# Designing a minibinder for ribosomal protein bL9

The target is large ribosomal subunit protein bL9 from Cytophagales, possibly just one domain of it.

Target sequence: MEIILKTDIKGLGYKNDLVDVKPGYGRNYLIPQGYAVLATSSNKKILAENIKQAAHKAEKLKADAEALAAKLADVTLEIKAKIGETGKIFGKVTTLQISDALAAQGFDIDRKKISINTPVEGAGEFSAEVDLHREVKTDVKFVVVAE

Starting minibinder, 77 residues: GPNVKSKYFVDEDGYFNLILEIDGDIMGVQIKMKDKDKELDDEKVEEIIKETVKIYEENGVDAAYNYLYERLKELLQ

All structures and binding effects described here are computed, and none has been measured.

## The binder's strands, loops and helices

Round 1 makes the binder replacements Asp23Trp, Ile26Leu and Gly28Met, and their predicted effect on binding is neutral. They add hydrophobic bulk or reshape it in a loop and the third strand, but the binder cannot be placed reliably on the target before or after. The starting design remains the parent sequence, the best so far and the basis for each round.

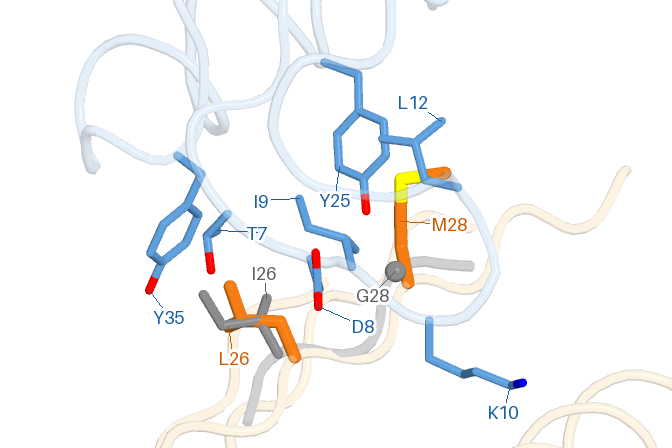
Ile26Leu and Gly28Met near target Ile9, Lys10 and Tyr25, with old side chains gray, new ones orange and target residues blue. Dashes in these pictures mark polar contacts in a single prediction; some don't hold up in repeat predictions, and the text doesn't count them.

In round 2, with Asp23Gln alone, predicted binding remains comparable. The loop loses a negative charge, but the binder's placement is still uncertain.

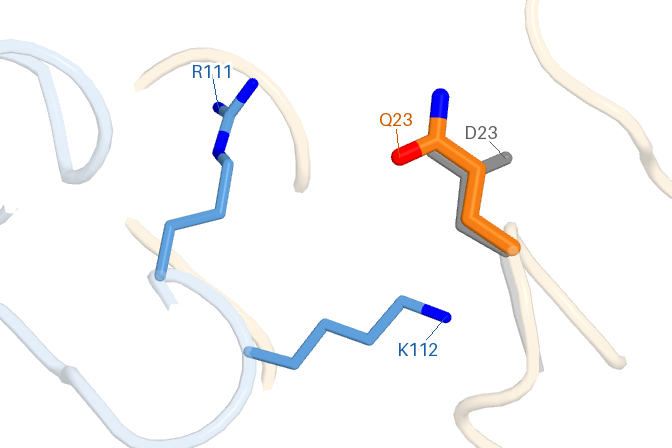
Asp23Gln with target Arg111 and Lys112.

Round 3 combines Phe9Leu, Asp23His, Glu58Gln and Tyr65Asp, leaving a weaker predicted binder. These touch the first strand, a loop and both helices, and without a dependable pose, contacts cannot explain the loss.

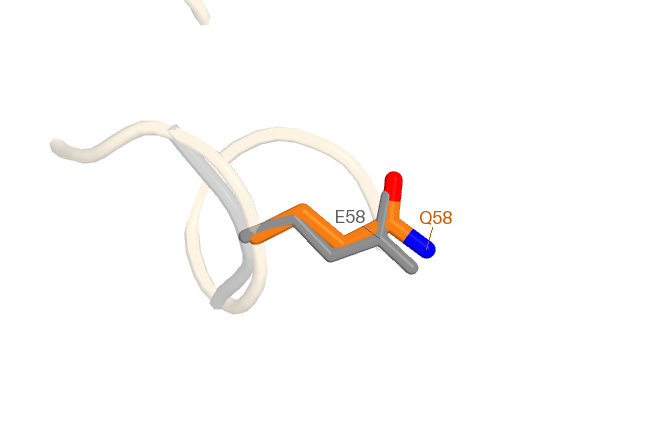
Glu58Gln, with the old binder laid onto the new pose and no target residue close enough to draw.

Round 4 pairs Val29Ile with Asp62Asn and is predicted to be strongly affinity-enhancing. A defined interface appears. In the third strand, Ile29 makes a backbone hydrogen bond with target Tyr25. In the second helix, Asn62 hydrogen-bonds to target Lys10, Ser115 and Glu129. A neutral amide can both donate and accept hydrogen bonds, so it may suit the acidic Glu129 better than aspartate does, although neither replacement is tested alone. Both enter the parent sequence.

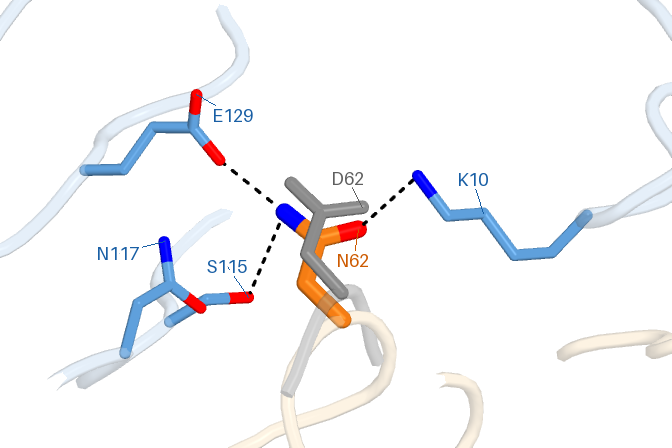
Asp62Asn with target Lys10, Ser115, Asn117 and Glu129.

## The first helix and the strands

Round 5 tries Glu58Asp, and the predicted effect is favorable. Both acids, in the binder's first helix, form a salt bridge with target Lys92, rest against Lys92 and Thr94, and pair backbones with Thr95. The contacts therefore do not explain the gain, though a shorter side chain may hold the charge in place more easily. Asp58 is kept.

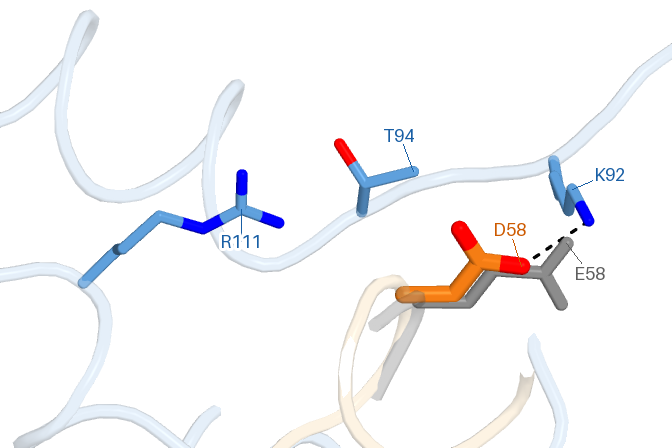
Glu58Asp with target Lys92, Thr94 and Arg111.

After Gly24Asn, Ile29Leu, Asp58Ser and Tyr65His in round 6, predicted binding deteriorates sharply. Ser58 trades the salt bridge to target Lys92 for a hydrogen bond and no longer lies against Thr94. The other replaced positions keep their contacts, while binder Tyr8 and Asp23 lose backbone hydrogen bonds to target Tyr29 and Lys112. A few contacts form elsewhere. The missing charge is a plausible cause, but is not isolated here.

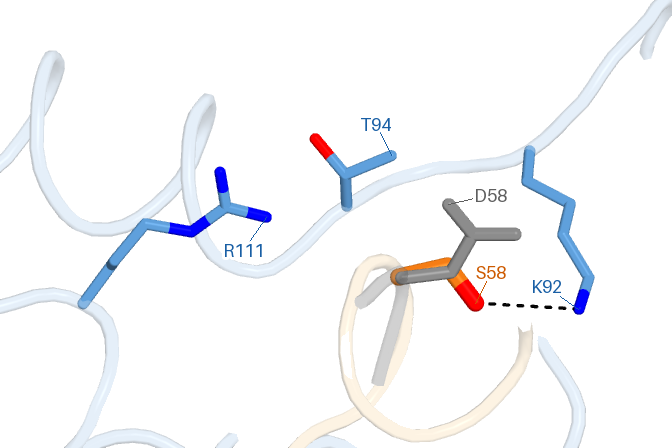
Asp58Ser with target Lys92, Thr94 and Arg111.

Round 7 brings Lys7His, Glu21Lys, Met27Ile and Ile29Glu, and leaves a much weaker predicted binder. His7 and Glu29 retain the contacts of their predecessors. However, Lys21 loses the hydrogen bond to target Tyr35, binder Ile19 no longer rests on that ring, and Ile27 only grazes target Ile9 and Lys10, where Met27 lay against Lys10. This loosening across the strands may account for the drop.

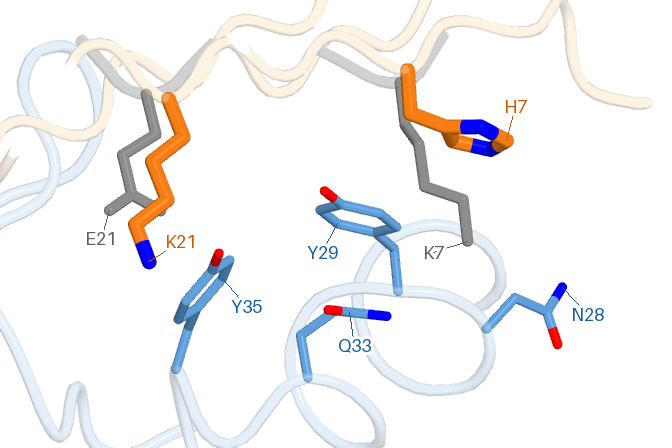
Lys7His and Glu21Lys with target Asn28, Tyr29, Gln33 and Tyr35.

Round 8, Tyr8Phe with Glu57Asp, is predicted to be affinity-neutral. Phe8 gives up a backbone hydrogen bond and just brushes target Tyr29. Asp57 keeps its backbone hydrogen bond to target Arg111, which may be why side-chain length seems unimportant there. The parent sequence stays.

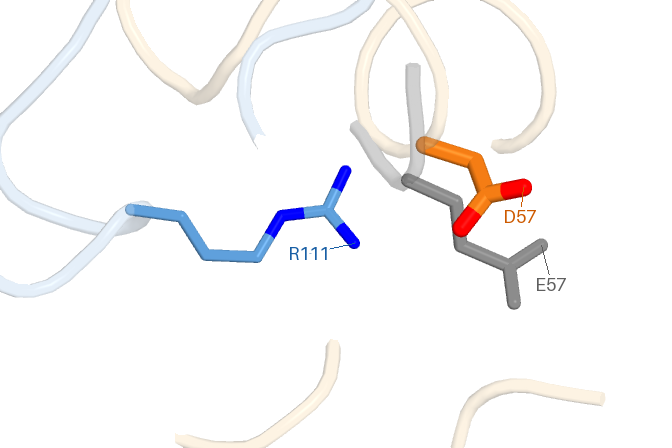
Glu57Asp with target Arg111.

Round 9 tests Ile29Leu by itself, with a favorable predicted effect. The backbone hydrogen bond to target Tyr25 persists, and neighboring binder Gln30 now lies against target Val21. Moving the side-chain branch away from the backbone may let the strand settle better. Leu29 is carried forward, and the result suggests that the loss in round 6 comes from the other replacements.

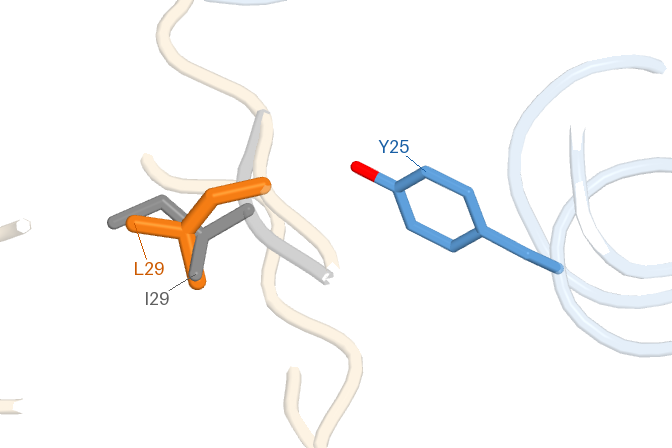
Ile29Leu with target Tyr25.

With Met33Lys in round 10, predicted binding is about the same. Neither side chain in this binder loop makes lasting contact with the target, and the replacement is set aside.

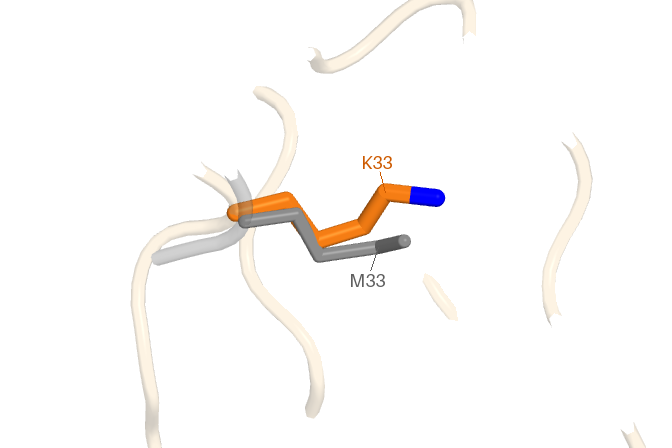
Met33Lys, with no target residue close enough to draw.

Round 11, Asp58Asn, leaves a weaker predicted binder. Asn58 still touches target Lys92 and pairs backbones with Thr95, but loses the salt bridge and the contact with Thr94. Since asparagine is nearly the same size as aspartate, this is the clearest sign that the position needs a negative charge. It also fits the result with serine.

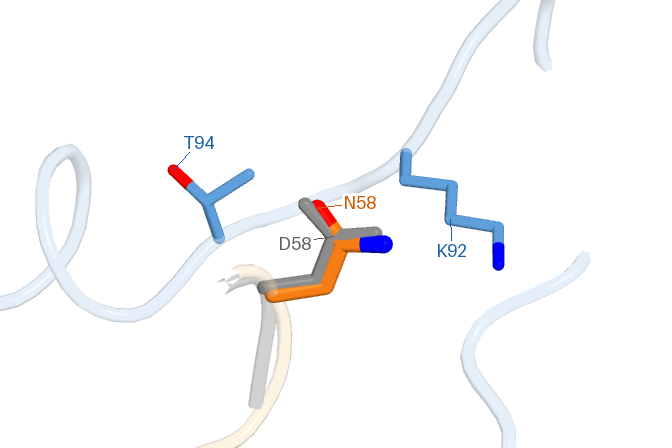
Asp58Asn with target Lys92 and Thr94.

## The strands facing the target's tyrosines

Round 12 combines Phe9Gly, Leu18Phe and Met33Lys, and is predicted to be affinity-enhancing. In the first strand, Phe9 lies against target Gly24, Tyr25 and Tyr29, whereas Gly9 makes a backbone hydrogen bond to Tyr29. Phe18 keeps the backbone bond to target Tyr25, and Lys33 stays clear of the interface.

Binder Lys7, Asn17 and Ile26 gain contacts with target Asn28, Tyr29 and Thr7, respectively. Binder Asp13 loses a salt bridge to target Lys22, and Met27 and Gln30 also give up contacts. Removing the ring at position 9 may let the sheet sit closer, but its contribution cannot be separated from that of Phe18. All three replacements join the parent sequence.

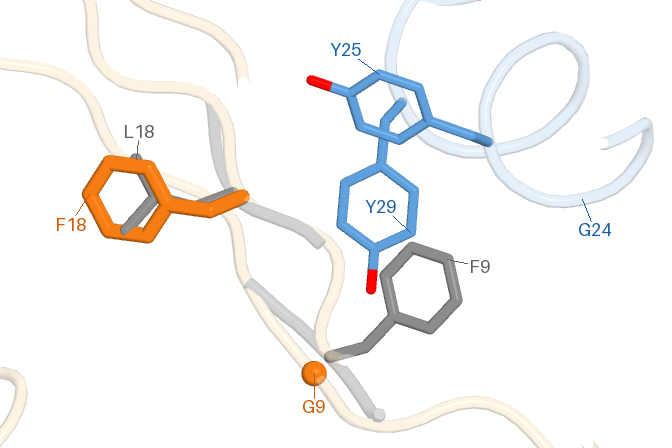
Phe9Gly and Leu18Phe with target Gly24, Tyr25 and Tyr29.

In round 13, the predicted effect of Ile26Val is neutral. The smaller side chain loses target Thr7 but still sits against Ile9 and Tyr35, and backbone pairing with Lys10 survives. That hydrophobic patch appears to accept either residue. Ile26 stays.

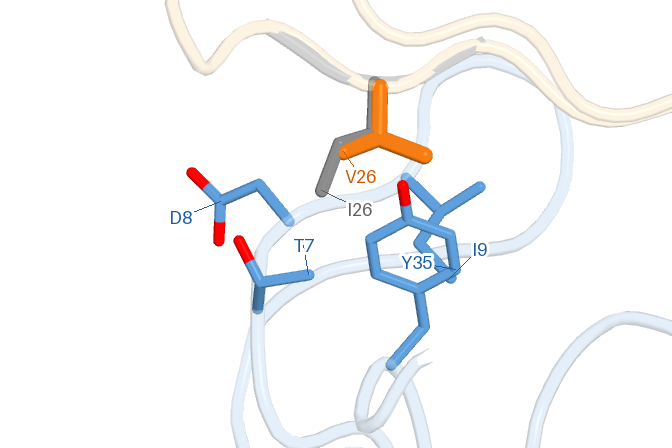
Ile26Val with target Thr7, Asp8, Ile9 and Tyr35.

After Tyr8Phe alone in round 14, predicted binding remains comparable. Either ring makes only glancing contact with target Tyr29, so the hydroxyl seems dispensable. The parent sequence is unchanged.

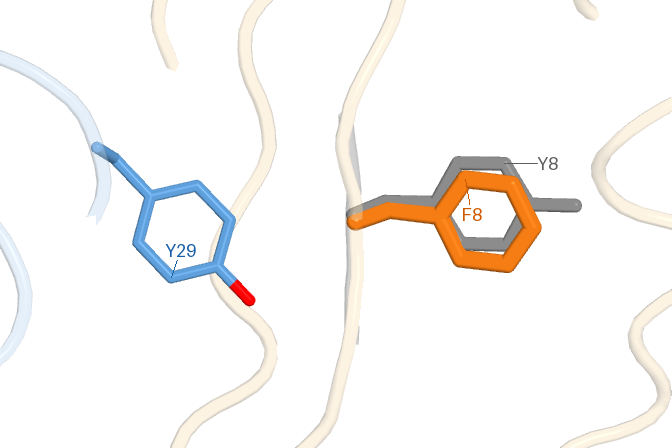
Tyr8Phe with target Tyr29.

Round 15 makes Glu21Gln, Asp25Pro and Gln30Glu, leaving a weaker predicted binder. Gln21 preserves the hydrogen bond to target Tyr35, and Glu30 adds contact with Tyr25 and a hydrogen bond to the target's Lys22 backbone. Pro25 loses a faint contact with target Lys112, and nearby binder Asp23 loses its backbone bond to that lysine. Proline may distort the start of the third strand, though this group of replacements cannot establish that.

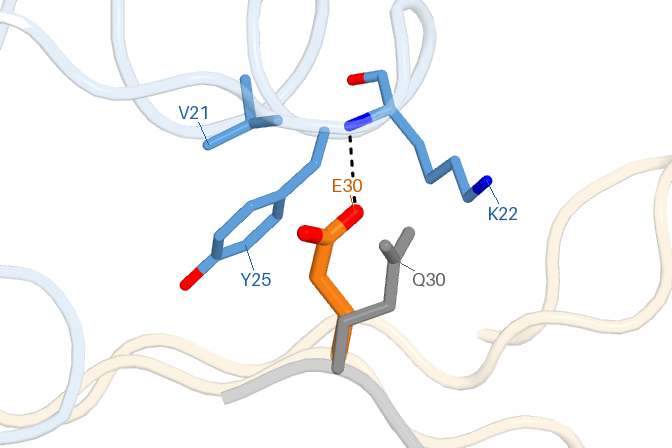
Gln30Glu with target Val21, Lys22 and Tyr25.

Round 16, Lys7Arg with Tyr69Glu, is predicted to be affinity-neutral. Like lysine, Arg7 lies along target Tyr29 and hydrogen-bonds to the backbone of target Asn28. Position 69, in the second helix, has no persistent target contact either way. The pair is not adopted.

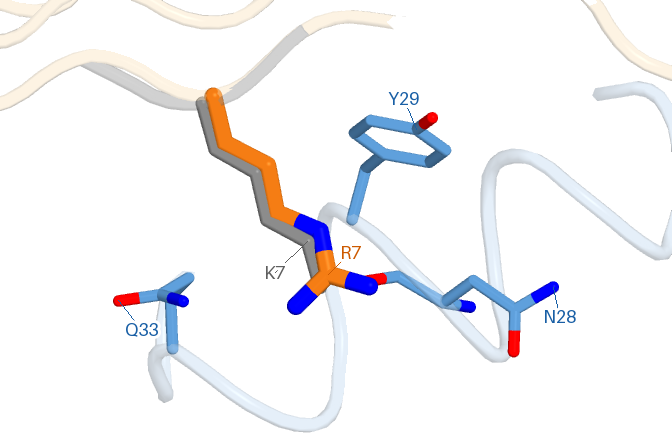
Lys7Arg with target Asn28, Tyr29 and Gln33.

Round 17 combines Lys7Arg, Tyr8Phe, Ile22Val and Val61Leu, with a favorable predicted effect. Positions 7 and 8 keep their contacts, and position 22 stays off the target. Where Val61 only skims target Ser115, the longer Leu61 rests against Lys10. Its neighbors Asn62 and Ala63 gain hydrogen bonds to target Asp131 and Asn117. Given the earlier neutral results at positions 7 and 8, better seating of the second helix is a reasonable inference, though Val61Leu is not isolated. All four are kept.

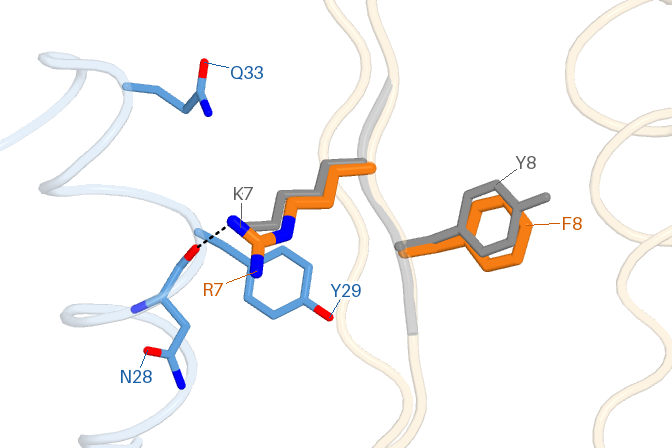
Lys7Arg and Tyr8Phe with target Asn28, Tyr29 and Gln33.

## The whole interface

The round 17 design is the best overall, with a confidently modelled interface and far better predicted binding than the starting design.

Final sequence: GPNVKSRFGVDEDGYFNFILEVDGDIMGLQIKKKDKDKELDDEKVEEIIKETVKIYEDNGLNAAYNYLYERLKELLQ

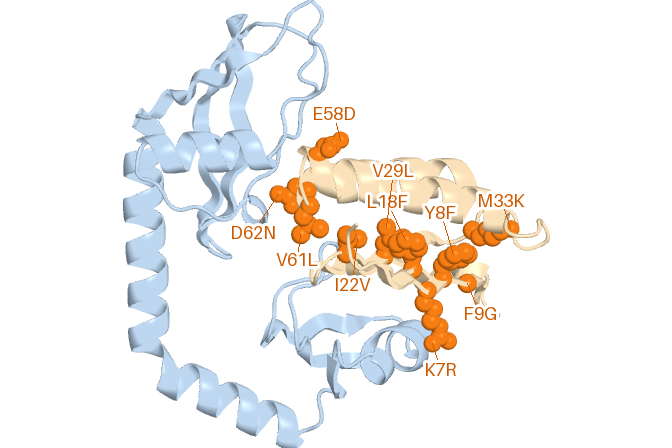
The final complex, with the target pale blue, the binder pale orange and side chains that differ from the start as orange spheres.

On the binder's helices, the predictions favor an acid at position 58 facing target Lys92, preferably aspartate. The favored design also has a neutral amide at 62 among target Lys10, Ser115, Glu129 and Asp131, with Leu61 and Tyr65 against Lys10.

On the strands, they favor leucine over isoleucine at 29, isoleucine or valine at 26 against target Ile9 and Tyr35, and lysine or arginine at 7 along target Tyr29. Gly9 and Phe18 are favored as a pair. Backbone hydrogen bonds carry much of this surface, including those from binder positions 26 and 28 to target Lys10, and a hydrogen-bond acceptor at 21 engages target Tyr35.

The clearest thing to avoid is removing the charge at 58. Lysine at 21, proline at 25 and changes that loosen binder Asp23 from target Lys112 also accompany weaker predicted binding, though only in combination with other replacements.